# Editing a minibinder against a MarR family regulator

The target is a DNA-binding MarR family transcriptional regulator from Pseudomonadota.

Target sequence: MNTYNPAGTDGDLPQPLAAGEGPARSGRAAEDDIDLLRDSLAYEIKKAQVRSYEVLFGLFGADALSPGRMTALCIIGNQPGINQSALADALRVNRASVVKVIDALQSLGYVERQSIPDDRRSYALAVTPRGREELRRLTALSRRYEDMIAAQLTGRERKTLIRLLAKVAADK

Starting binder sequence: MKGLSEEELDKLARAFLSWFGDLAGSDNPFEREDGYDFYASIAKNPEYAELMKYIKENPEKLLKQ

This is the structural model for those sequences.
Amino acid sequence: MNTYNPAGTDGDLPQPLAAGEGPARSGRAAEDDIDLLRDSLAYEIKKAQVRSYEVLFGLFGADALSPGRMTALCIIGNQPGINQSALADALRVNRASVVKVIDALQSLGYVERQSIPDDRRSYALAVTPRGREELRRLTALSRRYEDMIAAQLTGRERKTLIRLLAKVAADK
Amino acid sequence: MKGLSEEELDKLARAFLSWFGDLAGSDNPFEREDGYDFYASIAKNPEYAELMKYIKENPEKLLKQ
Repeated sequence: MNTYNPAGTDGDLPQPLAAGEGPARSGRAAEDDIDLLRDSLAYEIKKAQVRSYEVLFGLFGADALSPGRMTALCIIGNQPGINQSALADALRVNRASVVKVIDALQSLGYVERQSIPDDRRSYALAVTPRGREELRRLTALSRRYEDMIAAQLTGRERKTLIRLLAKVAADK
Repeated sequence: MKGLSEEELDKLARAFLSWFGDLAGSDNPFEREDGYDFYASIAKNPEYAELMKYIKENPEKLLKQ
């Protein structure tokens, strides 16, 4: 029974060597299509995504916003005055989803809707002073989070992976 | 996540369920699947055994608020 070792954040600690690698060949036909996940880019992305959520939740704990709410707060902080449609586009979510996120952030006291002079149909979104303090805290913890998920990568590998994933995500 | 008080467990459980709810309620079916996989990942992790026990034992309390 393998024991998970959460303290192993660098590559210095040796792992037990796998014994008995290479299964004995049998006379039966190979089952080549059983391993549809071998060398699968999509599967590797999925595993990394689940791992990243686990690390994020463990680091931020009870004080954490969900990933979507955290991202939205960051976007509003970086683009004061952004409206709901622009935020939905930036988050790549529909209007109903972005309204839920804005309502949640407003309920927590992090974001407010501001009326726009001469435009009564839309609201500018702004981070409150309490929301700004939260952004500072999240920024400090997010640096640790990013280092934790990249702990087994060299700096060059990390930069390359980010670039390559951005290419995969691009819709061109 | 060992040694948490009941108050700390309650806050953590509510945060966890909020994360799950956001993902599982997504309009995107792949994000919904990510939410269930996230839940399963936490539920299998021994460091969260007290959290999972608390959630199982307090369903009505956690539905309120």

All structures here are computed, and every effect on binding is a prediction rather than a measurement.

## p.Glu33Trp and p.Tyr48Ile

The binder's Glu33, in helix 2, grazes target Lys46, while its loop residue Tyr48 rests against target Phe57. The mutant ranks lower than the starting design. It has no reliable placement on the target, so its contacts are unknown. Losing an aromatic partner for Phe57 may contribute.

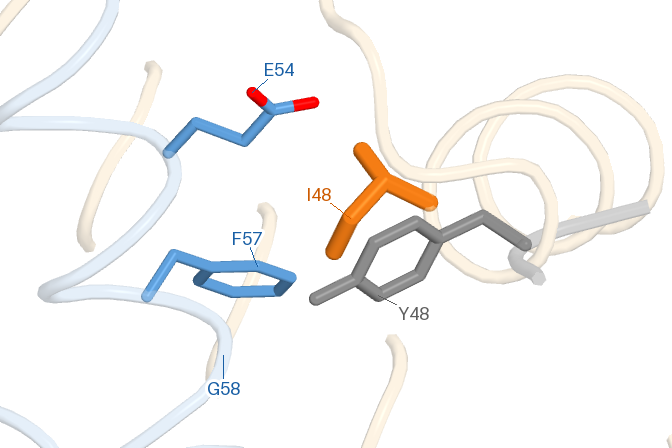
The p.Tyr48Ile edit is overlaid on the earlier pose near target Glu54, Phe57 and Gly58, with the old side chain gray, the new one orange and target residues blue. Each close-up shows one of several predicted models, with close polar atoms joined by dashes; the text follows the consensus of the predictions, so the two can differ.

## p.Phe38His and p.Glu47Lys

Phe38 in binder helix 2 lies against target Tyr53 and Phe57; loop residue Glu47 makes no lasting contact. The calculation disfavors this mutant and leaves its position uncertain. Histidine is smaller and more polar than phenylalanine and may suit this aromatic patch poorly.

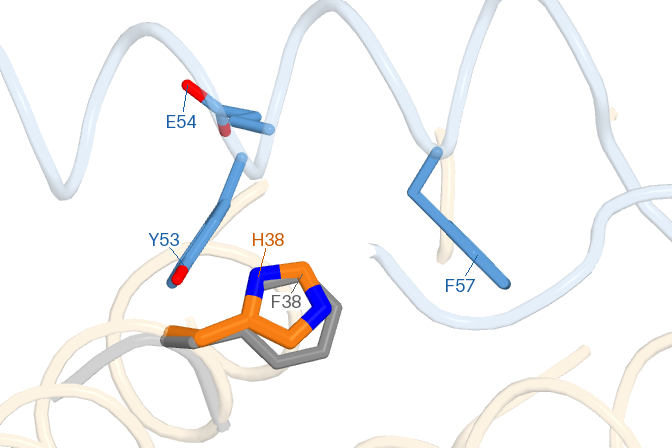
The p.Phe38His edit is overlaid on the earlier pose beside target Tyr53, Glu54 and Phe57.

## p.Phe16Tyr and p.Leu23Ser

In binder helix 1, Phe16 touches target Phe57 and Leu23 touches target Tyr53. Predicted binding is worse, and no dependable complex emerges. Both edits bring hydroxyl groups to hydrophobic contacts, where shedding water could be costly.

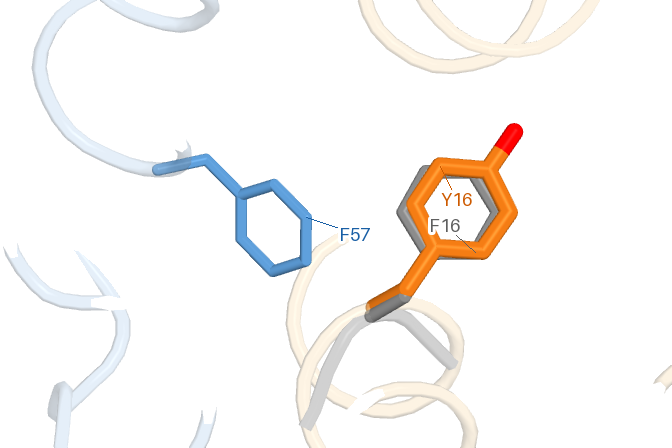
The p.Phe16Tyr edit is overlaid on the earlier pose beside target Phe57.

## p.Trp19Phe and p.Asp27Glu

Trp19 in binder helix 1 fills a site formed by target Tyr53, Leu56, Phe57 and Ala64 through Pro67, hydrogen bonding to the Leu65 backbone. The binder's loop residue Asp27 hydrogen bonds to target Asn94 and Ser97. This mutant ranks far higher and becomes the best design so far.

Phe19 occupies the same site without the hydrogen bond; its contact with Phe57 is absent here but appears in later models. Glu27 keeps the aspartate's partners and also reaches target Val93 and the Asn94 backbone. Elsewhere, binder Ser41 nestles against target Glu54, while binder Asn45 loses its bond to that residue. The smaller ring may fit better, or the longer acid may supply useful reach; the pair cannot be separated.

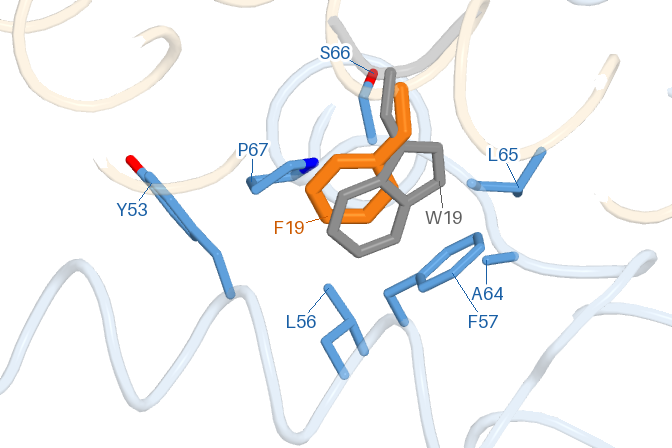
The p.Trp19Phe edit is shown among target Tyr53, Leu56, Phe57 and Ala64 through Pro67.

## p.Leu12Trp and p.Asp34Glu

Leu12 in binder helix 1 meets target Phe57 and Gly61. Asp34 in helix 2 forms a salt bridge with target Lys46 and touches Val50. The modelled interface improves, and both edits are carried forward.

Trp12 extends to target Ala62, while Glu34 trades the salt bridge for contact with target Gln49 and a hydrogen bond to Tyr53. Glycine and alanine leave room for a broad ring, which may explain part of the gain.

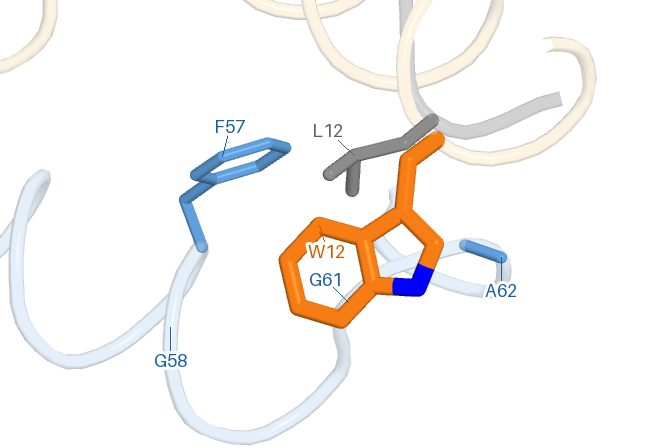
The p.Leu12Trp edit is shown with target Phe57, Gly58, Gly61 and Ala62.

## p.Lys11Arg and p.Phe38Thr

Lys11 in binder helix 1 only brushes target Ala62, whereas Phe38 contacts target Tyr53, Glu54 and Phe57. The mutant is predicted to bind much worse than the best design so far.

Arg11 gains a salt bridge to target Asp63, and Thr38 hydrogen bonds to the target's Val50 backbone. However, Thr38 misses Phe57, and binder Phe19 loses Tyr53. The new polar contacts apparently cannot repay the lost aromatic packing.

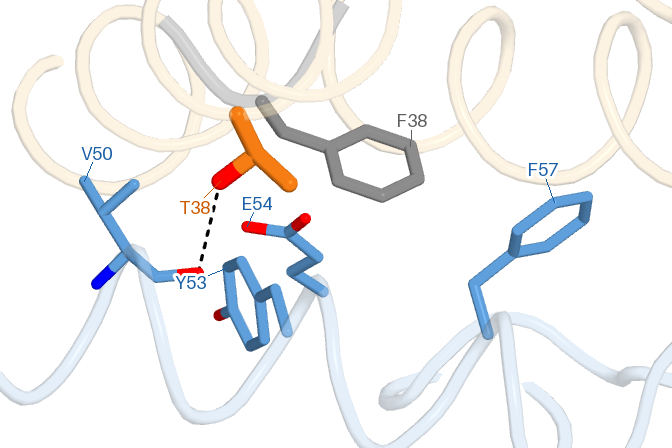
The p.Phe38Thr edit is shown with target Val50, Tyr53, Glu54 and Phe57.

## p.Glu33Asn and p.Leu51Lys

Binder Glu33 now forms a salt bridge with target Lys46, and Leu51 in helix 3 leans on target Phe57. The modelled interaction gets much weaker.

Asn33 offers Lys46 only a hydrogen bond, and Lys51 finds no consistent partner. The binder moves, with Trp12 leaving target Gly61 and Ala62. Removing a charge pair and placing a charge near Phe57 could both hurt.

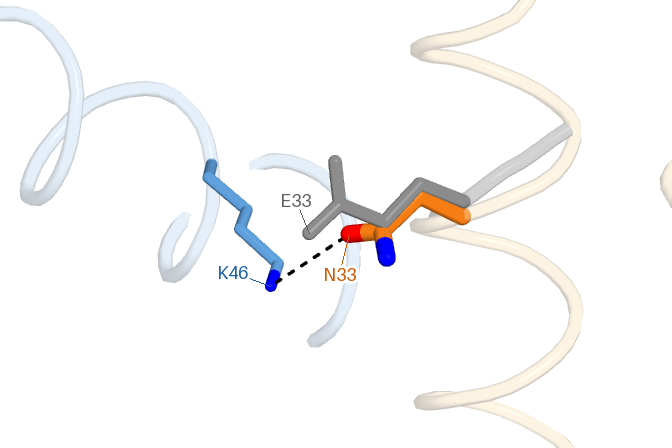
The p.Glu33Asn edit is shown beside target Lys46.

## p.Lys11Ile and p.Trp12Glu

Binder Lys11 skims target Ala62, while neighboring Trp12 covers target Phe57, Gly61 and Ala62. This mutant ranks far lower.

Ile11 remains marginal. Glu12 hydrogen bonds to the Ala62 backbone but loses Phe57, as does binder Leu51 in the altered pose. An acid is probably a poor substitute for a broad nonpolar surface here.

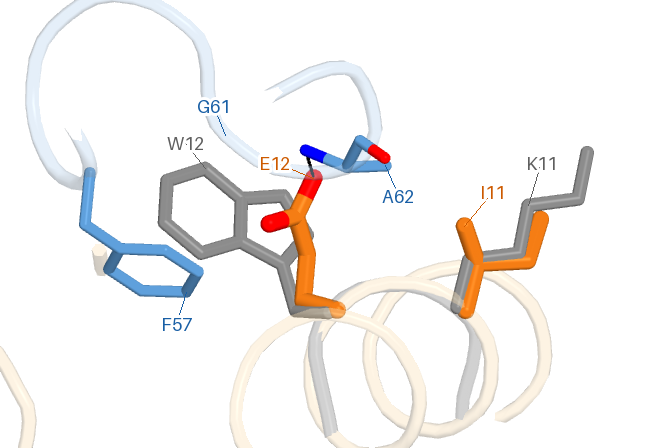
The p.Trp12Glu and p.Lys11Ile edits are shown near target Phe57, Gly61 and Ala62, with the old binder overlaid on the new pose.

## p.Trp12Leu and p.Phe19Met

These edits replace two rings in binder helix 1: Trp12, over target Phe57, Gly61 and Ala62, and Phe19, between target Tyr53 and Pro67. The modelled interface deteriorates.

The binder settles differently, although its Ile42 gains Phe57. Leu12 loses Ala62, and Met19 retains only target Tyr53, Leu56 and Ser66. Both replacements are hydrophobic, suggesting that size and shape also matter.

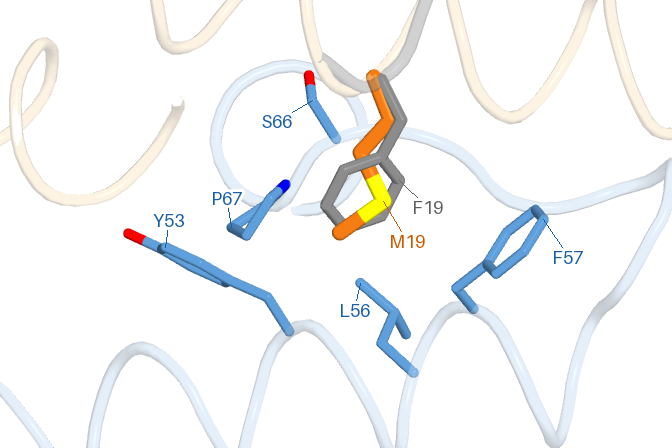
The p.Phe19Met edit is shown with target Tyr53, Leu56, Phe57, Ser66 and Pro67, with the old binder overlaid on the new pose.

## p.Lys11Phe and p.Asp22Gly

Binder Lys11 lies at the fringe of target Ala62. Asp22, further along helix 1, hydrogen bonds to target Ser66 and forms a salt bridge with Arg69. The calculation strongly disfavors the mutant and cannot place it reliably. Glycine removes both polar interactions and may also loosen the helix.

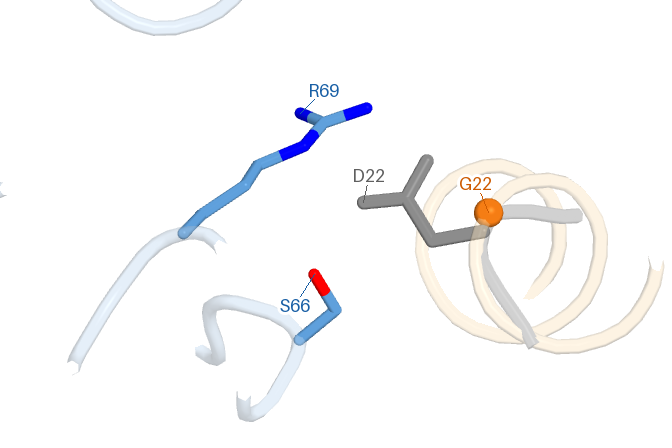
The p.Asp22Gly edit is overlaid on the earlier pose near target Ser66 and Arg69.

## p.Trp12Tyr and p.Ala15Pro

Binder Trp12 spans target Phe57, Gly61 and Ala62; Ala15, one helical turn away, also touches Ala62. Predicted binding is much worse.

In the displaced binder, Pro15 keeps Ala62, but Tyr12 reaches only Gly61, and Phe19 loses target Phe57 and Ala64. Proline may distort helix 1, so this is no clean test of tyrosine.

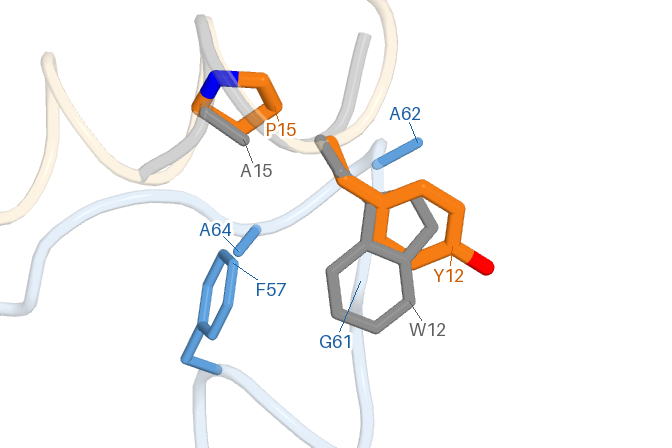
The p.Trp12Tyr and p.Ala15Pro edits are shown near target Phe57, Gly61, Ala62 and Ala64, with the old binder overlaid on the new pose.

## p.Ala15Asn and p.Asp22Arg

Binder Ala15 sits against target Ala62, and Asp22 engages target Ser66 and Arg69. The mutant ranks far lower, with no trustworthy docking arrangement. Arg22 would face a like charge at Arg69, and asparagine supports helices less well than alanine; either could contribute.

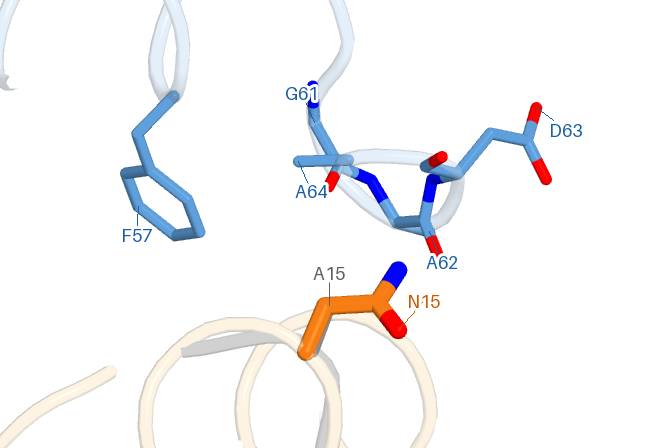
The p.Ala15Asn edit is overlaid on the earlier pose near target Phe57 and Gly61 through Ala64.

## p.Lys11Leu and p.Tyr48Arg

Binder Lys11 has only glancing contact with target Ala62, while Tyr48 lies against target Phe57. The modelled interface deteriorates sharply.

The binder repositions, with Leu11 still peripheral and Arg48 merely brushing target Gly58. As with isoleucine at position 48, losing the ring beside Phe57 is a plausible cause.

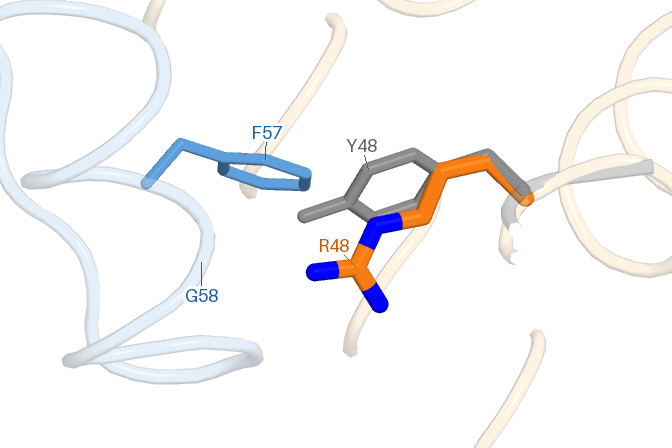
The p.Tyr48Arg edit is shown with target Phe57 and Gly58.

## p.Phe19Arg and p.Leu51Gln

Binder Phe19 fills the site between target Tyr53 and Pro67, and both it and Leu51 touch target Phe57. This mutant is predicted to bind far worse, and its orientation is unresolved. Burying charged or polar groups on this largely hydrophobic surface is probably expensive.

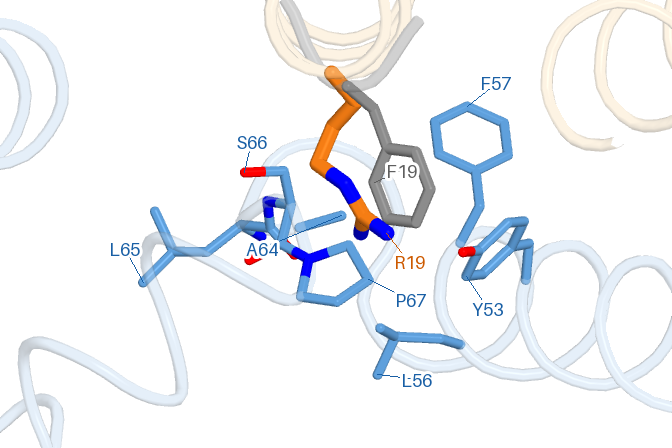
The p.Phe19Arg edit is overlaid on the earlier pose among target Tyr53, Leu56, Phe57 and Ala64 through Pro67.

## p.Phe16Leu and p.Asp22Phe

Binder Phe16 contacts target Phe57, while Asp22 bonds with target Ser66 and Arg69. The calculation heavily disfavors the pair, yielding no credible complex. Phenylalanine cannot reproduce the aspartate's polar bonds, and leucine may cover Phe57 less fully.

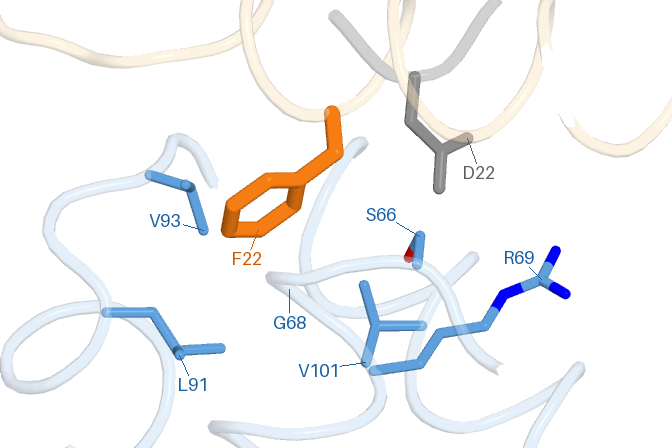
The p.Asp22Phe edit is shown with target Ser66, Gly68, Arg69, Leu91, Val93 and Val101.

## p.Ala15Gly and p.Asp22Leu

These edits remove binder Ala15's methyl group beside target Ala62 and Asp22's carboxylate beside target Ser66 and Arg69. The modelled interaction becomes much weaker, and the binding geometry is uncertain. Leucine is close to aspartate in size, suggesting that charge and hydrogen bonding matter, although Gly15 may also destabilize the helix.

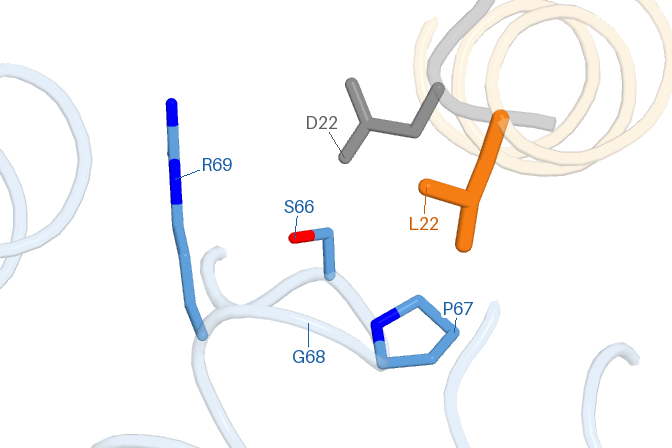
The p.Asp22Leu edit is shown with target Ser66, Pro67, Gly68 and Arg69.

## p.Gly25Ser and p.Glu34Ala

Gly25 in binder helix 1 has no persistent target partner. Glu34 touches target Gln49 and Val50 and hydrogen bonds to Tyr53. The mutant ranks higher and becomes the best design so far.

The binder adjusts its position, and Ala34 contacts only target Lys46, against which binder Glu33 no longer packs. Ser25 stays clear of the target. The contacts do not explain the gain, though both replacements may favor helical structure. Glu34's hydrogen bond appears dispensable.

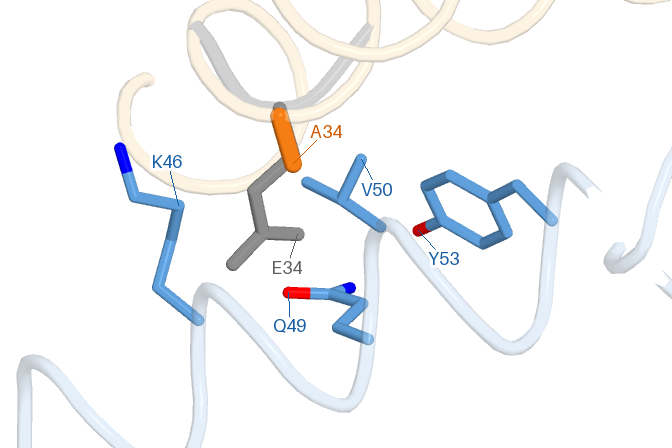
The p.Glu34Ala edit is shown with target Lys46, Gln49, Val50 and Tyr53, with the old binder overlaid on the new pose.

## p.Ser41Asn and p.Ile42Leu

In binder helix 2, Ser41 hydrogen bonds to target Glu54, and Ile42 grazes target Phe57. Predicted binding is about the same, so neither edit is kept.

Asn41 preserves the bond and Leu42 rests on Glu54 and Phe57, while binder Ala34 loses target Lys46. The similar chemistry of old and new residues may explain the tolerance.

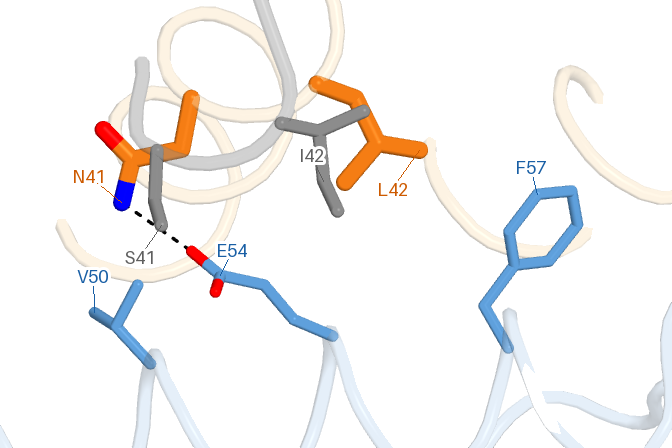
The p.Ser41Asn and p.Ile42Leu edits are shown with target Val50, Glu54 and Phe57.

## p.Lys56His and p.Leu63Met

Neither Lys56 in binder helix 3 nor Leu63 in helix 4 regularly touches the target. The ranking is essentially unchanged, and the best design so far stands. Binder Ala34 again loses target Lys46, but both new residues remain outside the interface, which probably explains their neutrality.

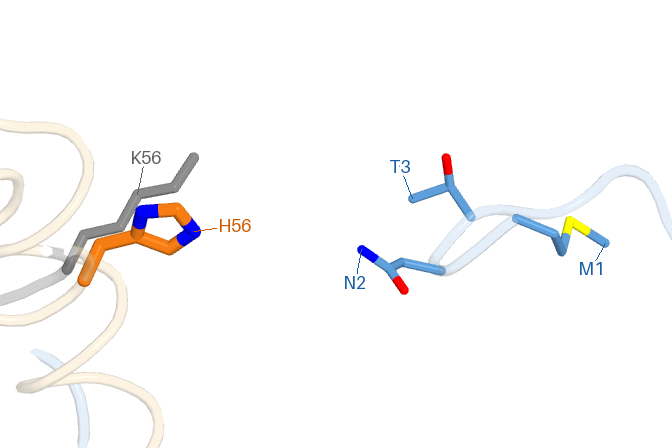
The p.Lys56His edit is shown with target Met1, Asn2 and Thr3.

## The final design

The best design overall carries p.Leu12Trp, p.Trp19Phe, p.Gly25Ser, p.Asp27Glu and p.Asp34Ala. It ranks far above the start, and its interface is predicted with confidence.

Final binder sequence: MKGLSEEELDKWARAFLSFFGDLASSENPFEREAGYDFYASIAKNPEYAELMKYIKENPEKLLKQ

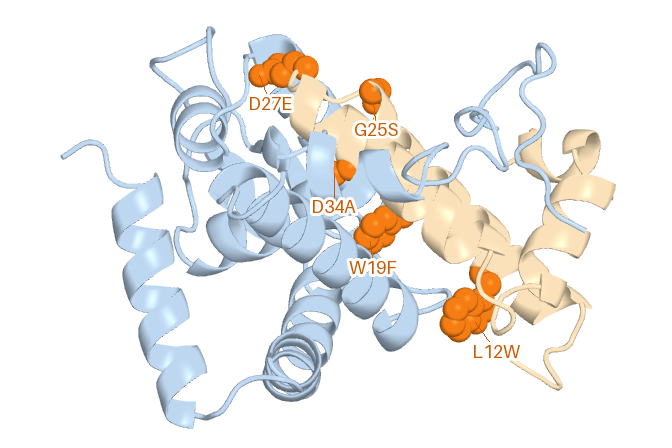
The final complex shows the target in pale blue, the binder in pale orange and side chains that differ from the start as orange spheres.

## What this target wants from a binder

Because edits came in pairs, individual preferences are inferences. The predictions favor a hydrophobic cluster around target Tyr53 and Phe57, built from binder Trp12, Phe16, Phe19, Leu23, Phe38, Tyr48 and Leu51. Position 12 appears to want a broad ring, position 19 a compact aromatic, and position 15 a small, helix-friendly alanine beside target Ala62.

Around this core, the models favor acids: binder Asp22 for target Ser66 and Arg69, Glu27 for target Asn94 and Ser97, and Glu33 and the untested Asp37 for target Lys46. Binder position 41 accepts serine or asparagine as a hydrogen-bond partner for target Glu54, and alanine suffices at position 34.

The calculations argue against putting polar or charged residues into the hydrophobic cluster, removing its rings, replacing Asp22, or introducing proline or glycine within helix 1. An added hydrogen bond or salt bridge does not rescue the mutants that give up packing around target Phe57.